Mutational analysis of a nanobody directed at ENPP4

The surface of human ENPP4 (UniProt Q9Y6X5) covered by the starting nanobody combined aromatic and aliphatic patches with many charged side chains. The binder's third complementarity-determining region (CDR3) reached across loops, strands and helices, while CDR2 lay against a strand bearing lysine and histidine, and CDR1 met a partly helical patch.

Target sequence: LPPKLLLVSFDGFRADYLKNYEFPHLQNFIKEGVLVEHVKNVFITKTFPNHYSIVTGLYEESHGIVANSMYDAVTKKHFSDSNDKDPFWWNEAVPIWVTNQLQENRSSAAAMWPGTDVPIHDTISSYFMNYNSSVSFEERLNNITMWLNNSNPPVTFATLYWEEPDASGHKYGPEDKENMSRVLKKIDDLIGDLVQRLKMLGLWENLNVIITSDHGMTQCSQDRLINLDSCIDHSYYTLIDLSPVAAILPKINRTEVYNKLKNCSPHMNVYLKEDIPNRFYYQHNDRIQPIILVADEGWTIVLNESSQKLGDHGYDNSLPSMHPFLAAHGPAFHKGYKHSTINIVDIYPMMCHILGLKPHPNNGTFGHTKCLLVDQWCI

Starting nanobody: EVQLVESGGGVVQPGRSLRLSCAASGFTFSRYAMHWVRQAPGKGLEWIGNIYHSGSTYYNPSLKSLVTISRDDSTNTLYLQMNSLRAEDTAIYYCARDYWGEARTEFFDYWGKGTLVTVSS

Folding the sequences together gives this model.
């Protein structure tokens, strides 16, 4: 009997939402499983980079998805949410669903996880959905559970992605208690539906389930804007990404562009690529631009405009507001165990262990997650 | 202050071509990726394609051979050329502005009002 694993992401689920809002269904899930209260994610704290870090165990500089918006000057290729399907962007790493799919007598399934509708190293999961935000959680769940129950060779690794609470966090901000309470209650109901569906189909007792997220959310304000056009003429550079980490491709001498930007705001750090702090592990990839601007928490870089966002993410990964959580349940996991912190890259070697897969070289540390697992000696 | 105004819609016979325009104002048009999206009667939104500030274009695979997107940064205008029009191309056509760095949760921050294209004899 090969072990089975379902990996679920609720986008933008800030770790402290668990303490500040009611989650009866998620709390029951945690009570019978494990909780990691804070997951330290990778810089930049954006959706595509962190989802790929979970499934590769690599920092962004190593897996090549370094932002939600990227540009390659040699090939003239663009990457964005609307243009994320070129394998060129994804092929710098091997995600776990590819490794799993290539095993004899196993397959992978995916419902909307970033990158799963792209053939990576000429391999795609046998069962997947093309990304479409209008597909309901129920339909995503129905497909995943059907594939887990009815596939030959059997599906042993499955992913499921949902866009909330990220979408609402951007719209309302995490400090809007009324709207965020309503949104988070809906998410808890979806978690309840997930668990109930798995029980009704006879999957619950023998399936390992991880519920996690890619990042948190912080409050923004019209009082905290950095107007980039006030600091530098836009003709001096090409803008690849804007906020809160701007990616600047100089059109003139790089030092000249740096000097124009370095005093733009006390609420923004300006880095030449080689000066990006080592703790970010965000330097050694050609997709990282020669200059980046990193706004302070809650500050928004704009182009002489107001901002439409009330919440945002992408900031320094040391900020607690940027951290998600991880909960897990299943035969591989202890019951009722709480752990304070892991790194998001640690999830990959743990998943490989659960599935009996040999991990590719990665940045995770298996020892950080050993205490979550029943088959490991925890010291 | 950001405004996007589509024009060029109307009634057109099957098999003909039509060019739509989108006039942009209130922002530095040349810096933004721009998109075309349509909505047929009783249907959901369908993404047509985009054009980046570099001039690079990407298209919905089902429409790739039928459409061409271009831009003129000197006049702040986005264009959609449609060829060999069919009755199923009847829709409201919208232009939209991309916003950097968003994934999965916000697609476009500003939209035009749309222009109706009706393909019938």
């Amino acid at each position: 009997l090969p072990p089975k694993l379902l990996l679920v992401s609720f986008d933008g689920f800030r770790a402290d939402y668990l303490k500040n809002y009611e989650f009866p269904h998620l709390q029951n899930f945690i009570k019978e499983g494990v909780l990691v209260e804070h997951v330290k994610n990778v810089f930049i704290t954006k959706t595509f980079p962190n989802h790929y870090s979970i499934v590769t165990g690599l920092y962004e500089e190593s897996h090549g998805i370094v932002a939600n918006s990227m540009y390659d000057a040699v090939t003239k290729k663009h990457f964005s949410d609307s243009n994320d399907k070129d394998p060129f962007w994804w092929n710098e790493a091997v995600p776990i669903w590819v490794t799993n799919q290539l095993q004899e007598n196993r397959s992978s399934a995916a419902a909307m996880w970033p990158g799963t509708d792209v053939p990576i190293h000429d391999t795609i999961s046998s069962y997947f959905m093309n990304y479409n935000s209008s597909v309901s959680f129920e339909e995503r769940l129905n497909n995943i559970t059907m594939w887990l129950n009815n596939s030959n060779p059997p599906v042993t690794f499955a992913t499921l992605y949902w866009e909330e609470p990220d979408a609402s966090g951007h719209k309302y901000g995490p400090e809007d208690k009324e709207n965020m309470s309503r949104v988070l209650k809906k998410i808890d109901d979806l978690i309840g539906d997930l668990v109930q569906r798995l029980k009704m189909l006879g999957l619950w007792e023998n399936l390992n389930v991880i519920i996690t997220s890619d990042h948190g959310m912080t409050q923004c304000s019209q009082d905290r804007l950095i107007n980039l056009d006030s600091c530098i003429d836009h003709s001096y550079y090409t803008l690849i990404d804007l906020s809160p980490v701007a990616a600047i491709l100089p059109k003139i001498n790089r030092t000249e562009v740096y000097n124009k930007l370095k005093n733009c705001s006390p609420h923004m750090n300006v880095y030449l690529k080689e000066d990006i702090p080592n703790r970010f592990y965000y330097q050694h990839n050609d997709r990282i631009q020669p200059i980046i601007l990193v706004a302070d928490e809650g500050w928004t870089i704009v182009l002489n405009e107001s901002s439409q966002k009330l919440g945002d993410h992408g900031y320094d990964n040391s900020l607690p507001s940027m951290h998600p959580f991880l909960a897990a349940h299943g035969p591989a996991f202890h019951k009722g165990y709480k752990h304070s912190t892991i790194n998001i890259v640690d999830i990959y070697p743990m998943m490989c262990h659960i599935l009996g897969l040999k991990p590719h070289p990665n940045n995770g540390t298996f020892g950080h997650t050993k205490c979550l697992l029943v088959d490991q000696w925890c010291i | 202050e950001v405004q996007l105004v589509e024009s060029g819609g109307g009634v057109v016979q099957p098999g003909r071509s039509l060019r739509l325009s989108c006039a942009a104002s209130g922002f530095t048009f040349s810096r933004y990726a721009m998109h075309w999206v349509r909505q047929a009667p009783g249907k959901g939104l369908e993404w047509i394609g985009n054009i980046y500030h570099s001039g690079s274009t990407y298209y919905n695979p089902s429409l790739k051979s039928l459409v061409t997107i271009s831009r003129d940064d000197s006049t702040n205008t986005l264009y959609l050329q449609m060829n060999s029009l069919r009755a199923e191309d009847t829709a409201i056509y919208y232009c939209a502005r991309d916003y950097w760095g968003e994934a999965r949760t916000e697609f476009f921050d500003y939209w035009g009002k749309g222009t109706l294209v009706t393909v019938s004899s």

Residues are numbered sequentially along each chain, without an antibody numbering scheme. All structures and binding outcomes described here were predicted computationally, and none was measured. Each variant was made from, and compared with, the running best, initially the starting nanobody.

1. N50E with E106S was computed to be roughly neutral. In CDR2, E50 turned a marginal contact with target S82 into a hydrogen bond. In CDR3, E106 had grazed target H170 and K309, whereas S106 hydrogen-bonded to target S133. The new bonds brought no net predicted benefit, and the starting design was retained.

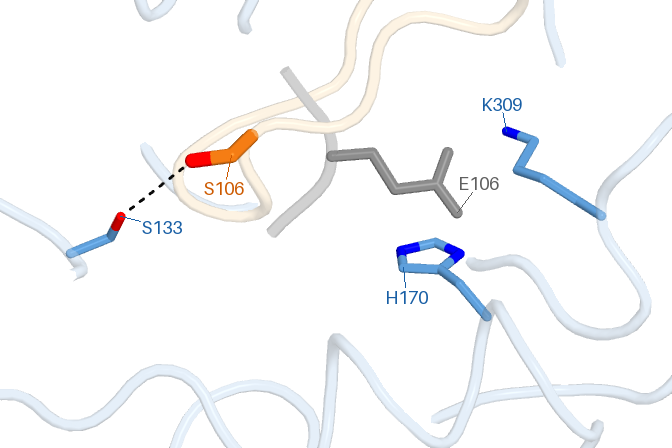
E106S is shown with the old side chain in gray, the new one in orange, and target S133, H170 and K309 in blue. The close-ups each come from a single predicted structure, whose polar contacts are dashed; a bond that most other predictions lack is treated as absent in the text.

2. S54D with G55D was computed to be strongly favorable and became the running best. Aspartate at CDR2 position 54 hydrogen-bonded to target H78, as serine had, and position 55 had no stable contact in either form, so direct contacts did not explain the gain. Added negative charge may have complemented the strand carrying target K76 and K77, although neither aspartate formed a salt bridge.

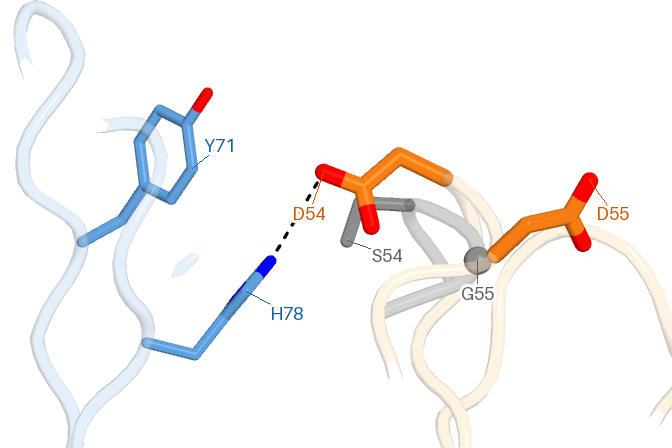
S54D and G55D are shown with target Y71 and H78.

3. The reversions D54S and D55G, combined with E106A, were computed to be strongly unfavorable and were discarded. S54 still bonded to target H78, and positions 55 and 106 had no lasting partners before or after, but binder Y58 lost its packing and hydrogen bond with H78. The result was consistent with a preference for an acidic CDR2, although E106A could have contributed.

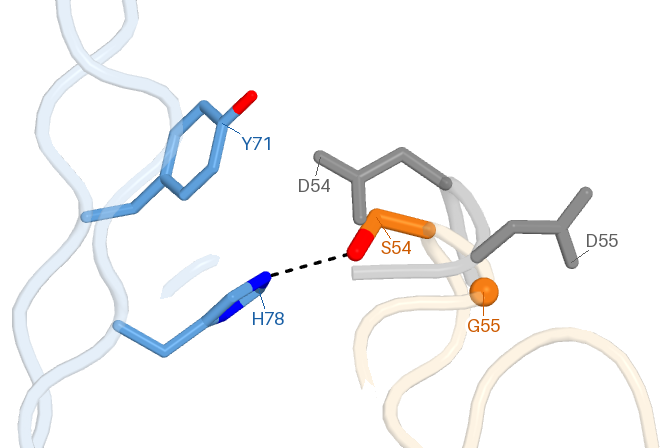
D54S and D55G appear beside target Y71 and H78.

4. E102Q, A103T and T105N together left the prediction essentially unchanged and were not adopted. Position 102 exchanged a salt bridge to target K309 and a hydrogen bond to H170 for a backbone bond to N68, while escaping the like charge of target D312. T103 gave up alanine's packing on target T47, F48, N68 and D81, and both T103 and N105 hydrogen-bonded to target D166. These gains and losses within CDR3 may have cancelled.

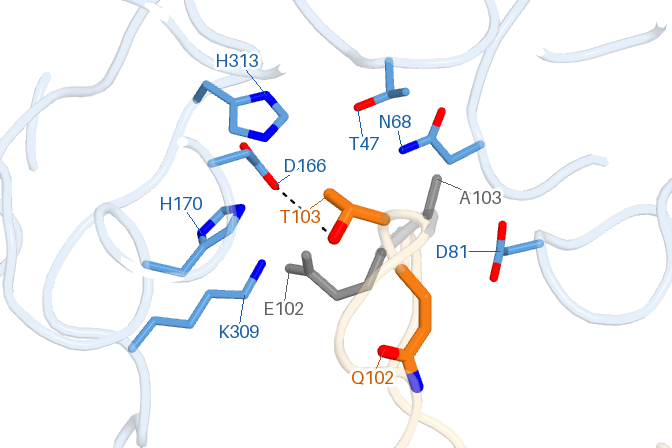
A103T and E102Q are drawn among target T47, N68, D81, D166, H170 and K309.

5. The combination of F27K, Y52L and D109T was computed to be strongly unfavorable and was set aside. Binder Y52 had packed against target H78 and hydrogen-bonded to S80, whereas leucine, lacking both ring and hydroxyl, only brushed H78. T109 removed a like-charge pairing with target E305 but lost a backbone bond to Q308, and position 27 remained peripheral. The pose shifted, and binder D54 lost its bond to H78. Removal of the tyrosine was a plausible cause, but was not tested alone.

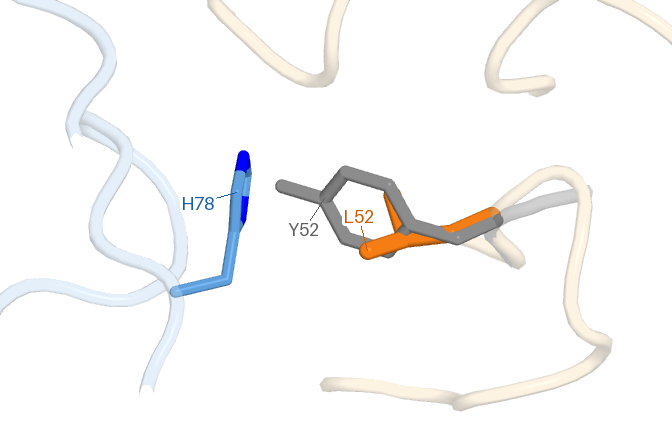
Y52L is shown at target H78, with the old binder superimposed on the new pose.

6. For D54E, D55G and E106S, the computed effect was about neutral, and the running best stood. E54 preserved the hydrogen bond to target H78, while positions 55 and 106 remained without stable contacts. Set beside variant 3, this suggested that a single acidic residue in this part of CDR2 could suffice, although the two variants also differed at position 106.

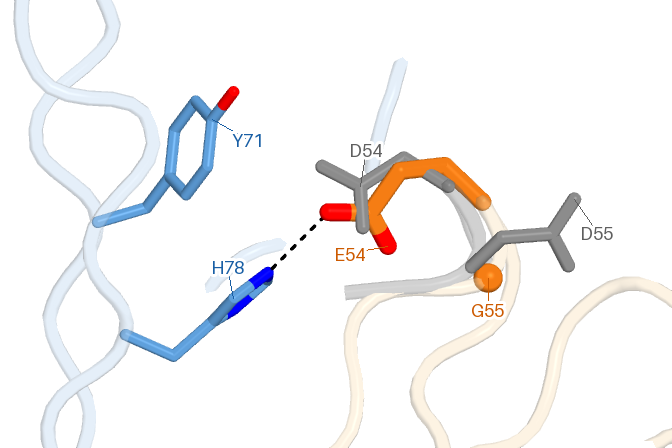
D54E and D55G are displayed with target Y71 and H78.

7. S30D, D54T, D98H and E106S were together computed to be slightly favorable, and all were carried forward. D30 in CDR1 gained a hydrogen bond to target H234. T54 kept the bond to target H78 and added packing against Y71 and H78, plausibly through its methyl group, while binder D55 kept the loop acidic. H98 came into light contact with target S80 and S82, and S106 had no steady partner. The small gain could not be assigned to one mutation.

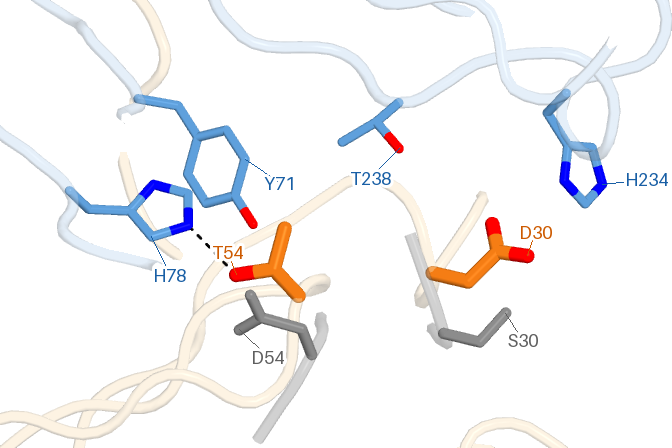
D54T and S30D are shown with target Y71, H78, H234 and T238.

8. T28D with D30S was computed to be slightly unfavorable and was dropped. Binder T28 had hydrogen-bonded to target D229 and rested against H234, and binder D30 had bonded to H234. Both replacements merely skimmed that histidine. Moving the carboxylate to position 28 may also have brought it too near the negative charge of D229.

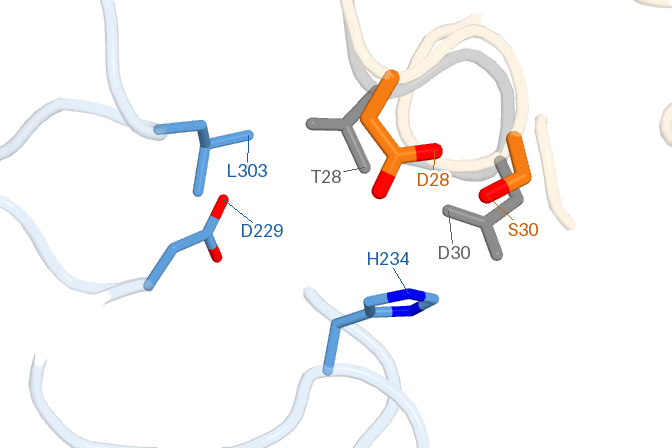
T28D and D30S appear with target D229, H234 and L303.

9. T54D, Y99I and F107S gave a slightly favorable computed result and formed the new running best. D54 retained hydrogen bonding and packing with target H78 but lost the packing on Y71, and I99 gave up a faint contact with target K309. At position 107, aromatic packing on target D81 and S82 was replaced by a hydrogen bond to D81, a natural partner for a hydroxyl. Binder W100 also gained a bond to the backbone of target L239, while CDR1 lost the bonds made by T28 and D30, so the source of the gain remained uncertain.

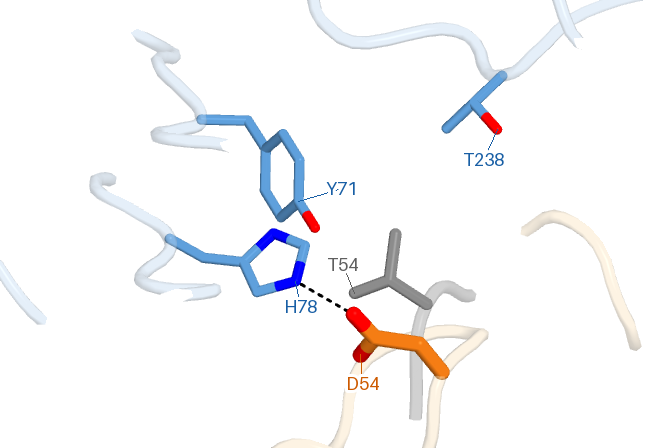
T54D is drawn with target Y71, H78 and T238.

10. The variant carrying D30S, A103S and S107A was computed to be unfavorable and was not kept. Position 30 by now had no stable contact in either form. A103 had nestled against target T47, F48 and N68, whereas the more polar serine made only glancing contacts, and A107 could not hydrogen-bond to target D81. Binder E102 also came close to the like charge of D81, suggesting a wider disturbance of CDR3.

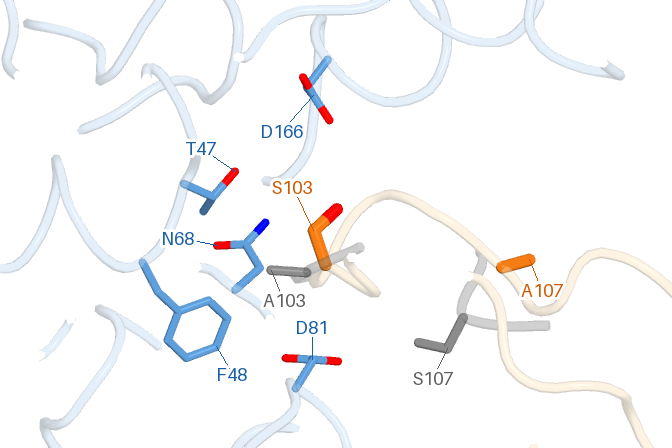
A103S and S107A are shown among target T47, F48, N68, D81 and D166.

11. D30S, H98E and S107A were computed to be unfavorable as a set, leaving the running best in place. Position 30 stayed unengaged, A107 packed against target D81 without bonding to it, and E98 grazed target S80 as histidine had. Placing a carboxylate near the acidic loop containing target D81 and D84 may have been costly, although the contacts showed no direct repulsion.

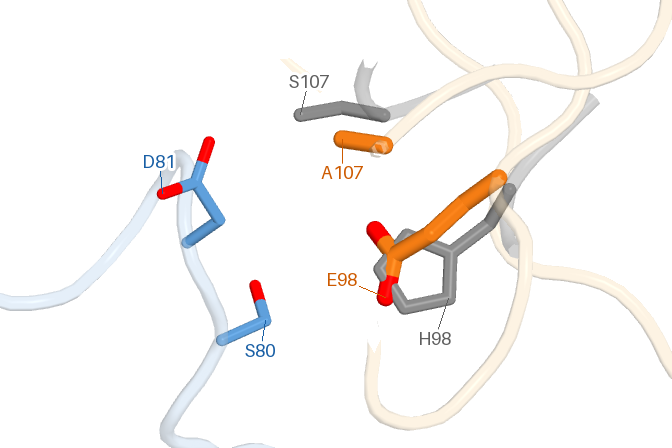
S107A and H98E appear beside target S80 and D81.

12. D30S, S106K and S107A produced little computed change and were not carried forward. Positions 30 and 106 had no persistent contacts before or after, and A107 again lost the hydrogen bond to target D81. Unless K106 compensated, D30S and S107A cost little, which pointed to A103S and H98E as the likelier liabilities in variants 10 and 11.

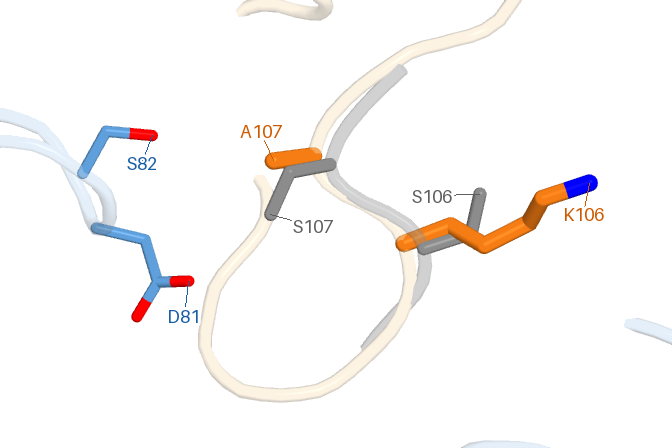
S107A and S106K are displayed with target D81 and S82.

13. The single mutation R104I was computed to be unfavorable, and arginine was retained. Isoleucine preserved the packing on target F48, Y131 and Y161 and the backbone bond to D81, and it added packing on E163. It could not, however, replace the salt bridges to target D81 and D84. Because the mutation was made alone, it gave the clearest indication that this site favored positive charge in addition to nonpolar contact.

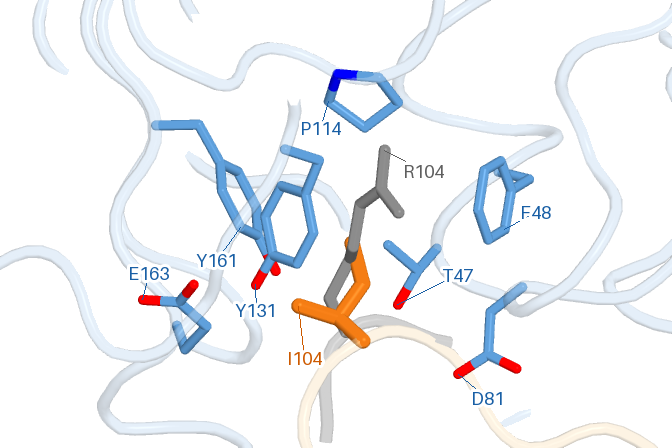
R104I is shown among target F48, D81, Y131, Y161 and E163.

14. T28K, D30S and S107A were computed to be slightly unfavorable and were not adopted. K28 lost a marginal contact with target H234, position 30 remained free, and A107 no longer engaged target D81. Binder W100 also lost its bond to the backbone of target L239. These modest losses fitted the small decline without identifying its cause.

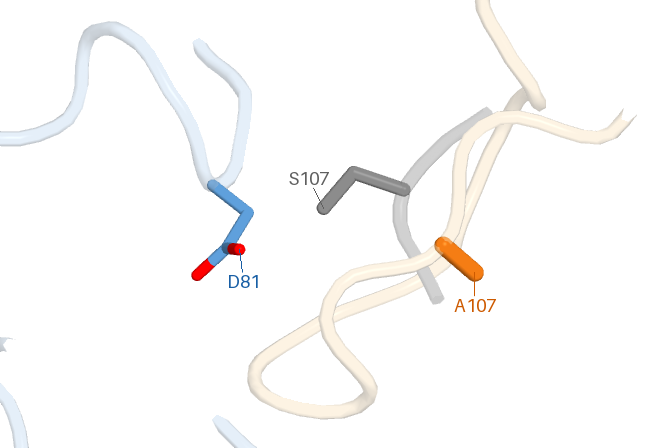
S107A is drawn with target D81.

The best design overall was variant 9, computed to be far more favorable than the start and to have a confidently predicted interface. It carried S30D, S54D, G55D, D98H, Y99I, E106S and F107S.

Final nanobody: EVQLVESGGGVVQPGRSLRLSCAASGFTFDRYAMHWVRQAPGKGLEWIGNIYHDDSTYYNPSLKSLVTISRDDSTNTLYLQMNSLRAEDTAIYYCARHIWGEARTSSFDYWGKGTLVTVSS

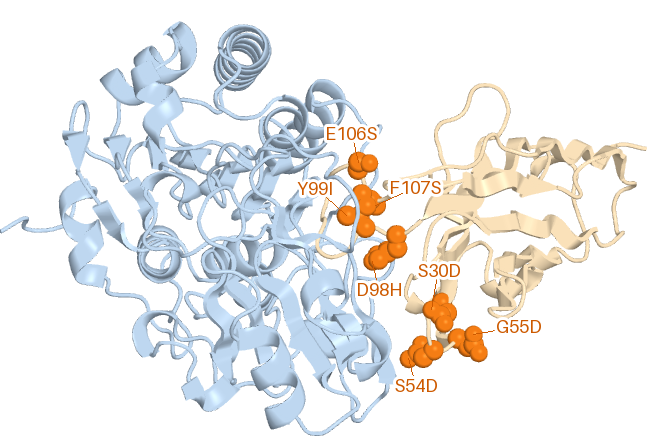
The final complex is shown with the target in pale blue, the binder in pale orange, and side chains differing from the start as orange spheres.

Taken together, the predictions favored a CDR2 with an acidic residue at position 54 or 55, a hydrogen-bonding side chain at 54, and tyrosines at 52 and 58 against target H78. In CDR3 they favored arginine at 104, bridging target D81 and D84 while lying against aromatic residues, and probably a small nonpolar residue at 103. Serine at 107 offered at most a modest advantage, and position 106 appeared tolerant. The modelled interface also rested on binder W100 against target L239 and L242, and on salt bridges from binder R31 to target D229 and from binder R97 to target E305, although these binder residues, like Y58, were never varied. The predictions argued against removing both CDR2 acids or the charge at 104 and, less certainly because the mutations came in groups, against leucine at 52, serine at 103, and acidic residues at 28 or 98.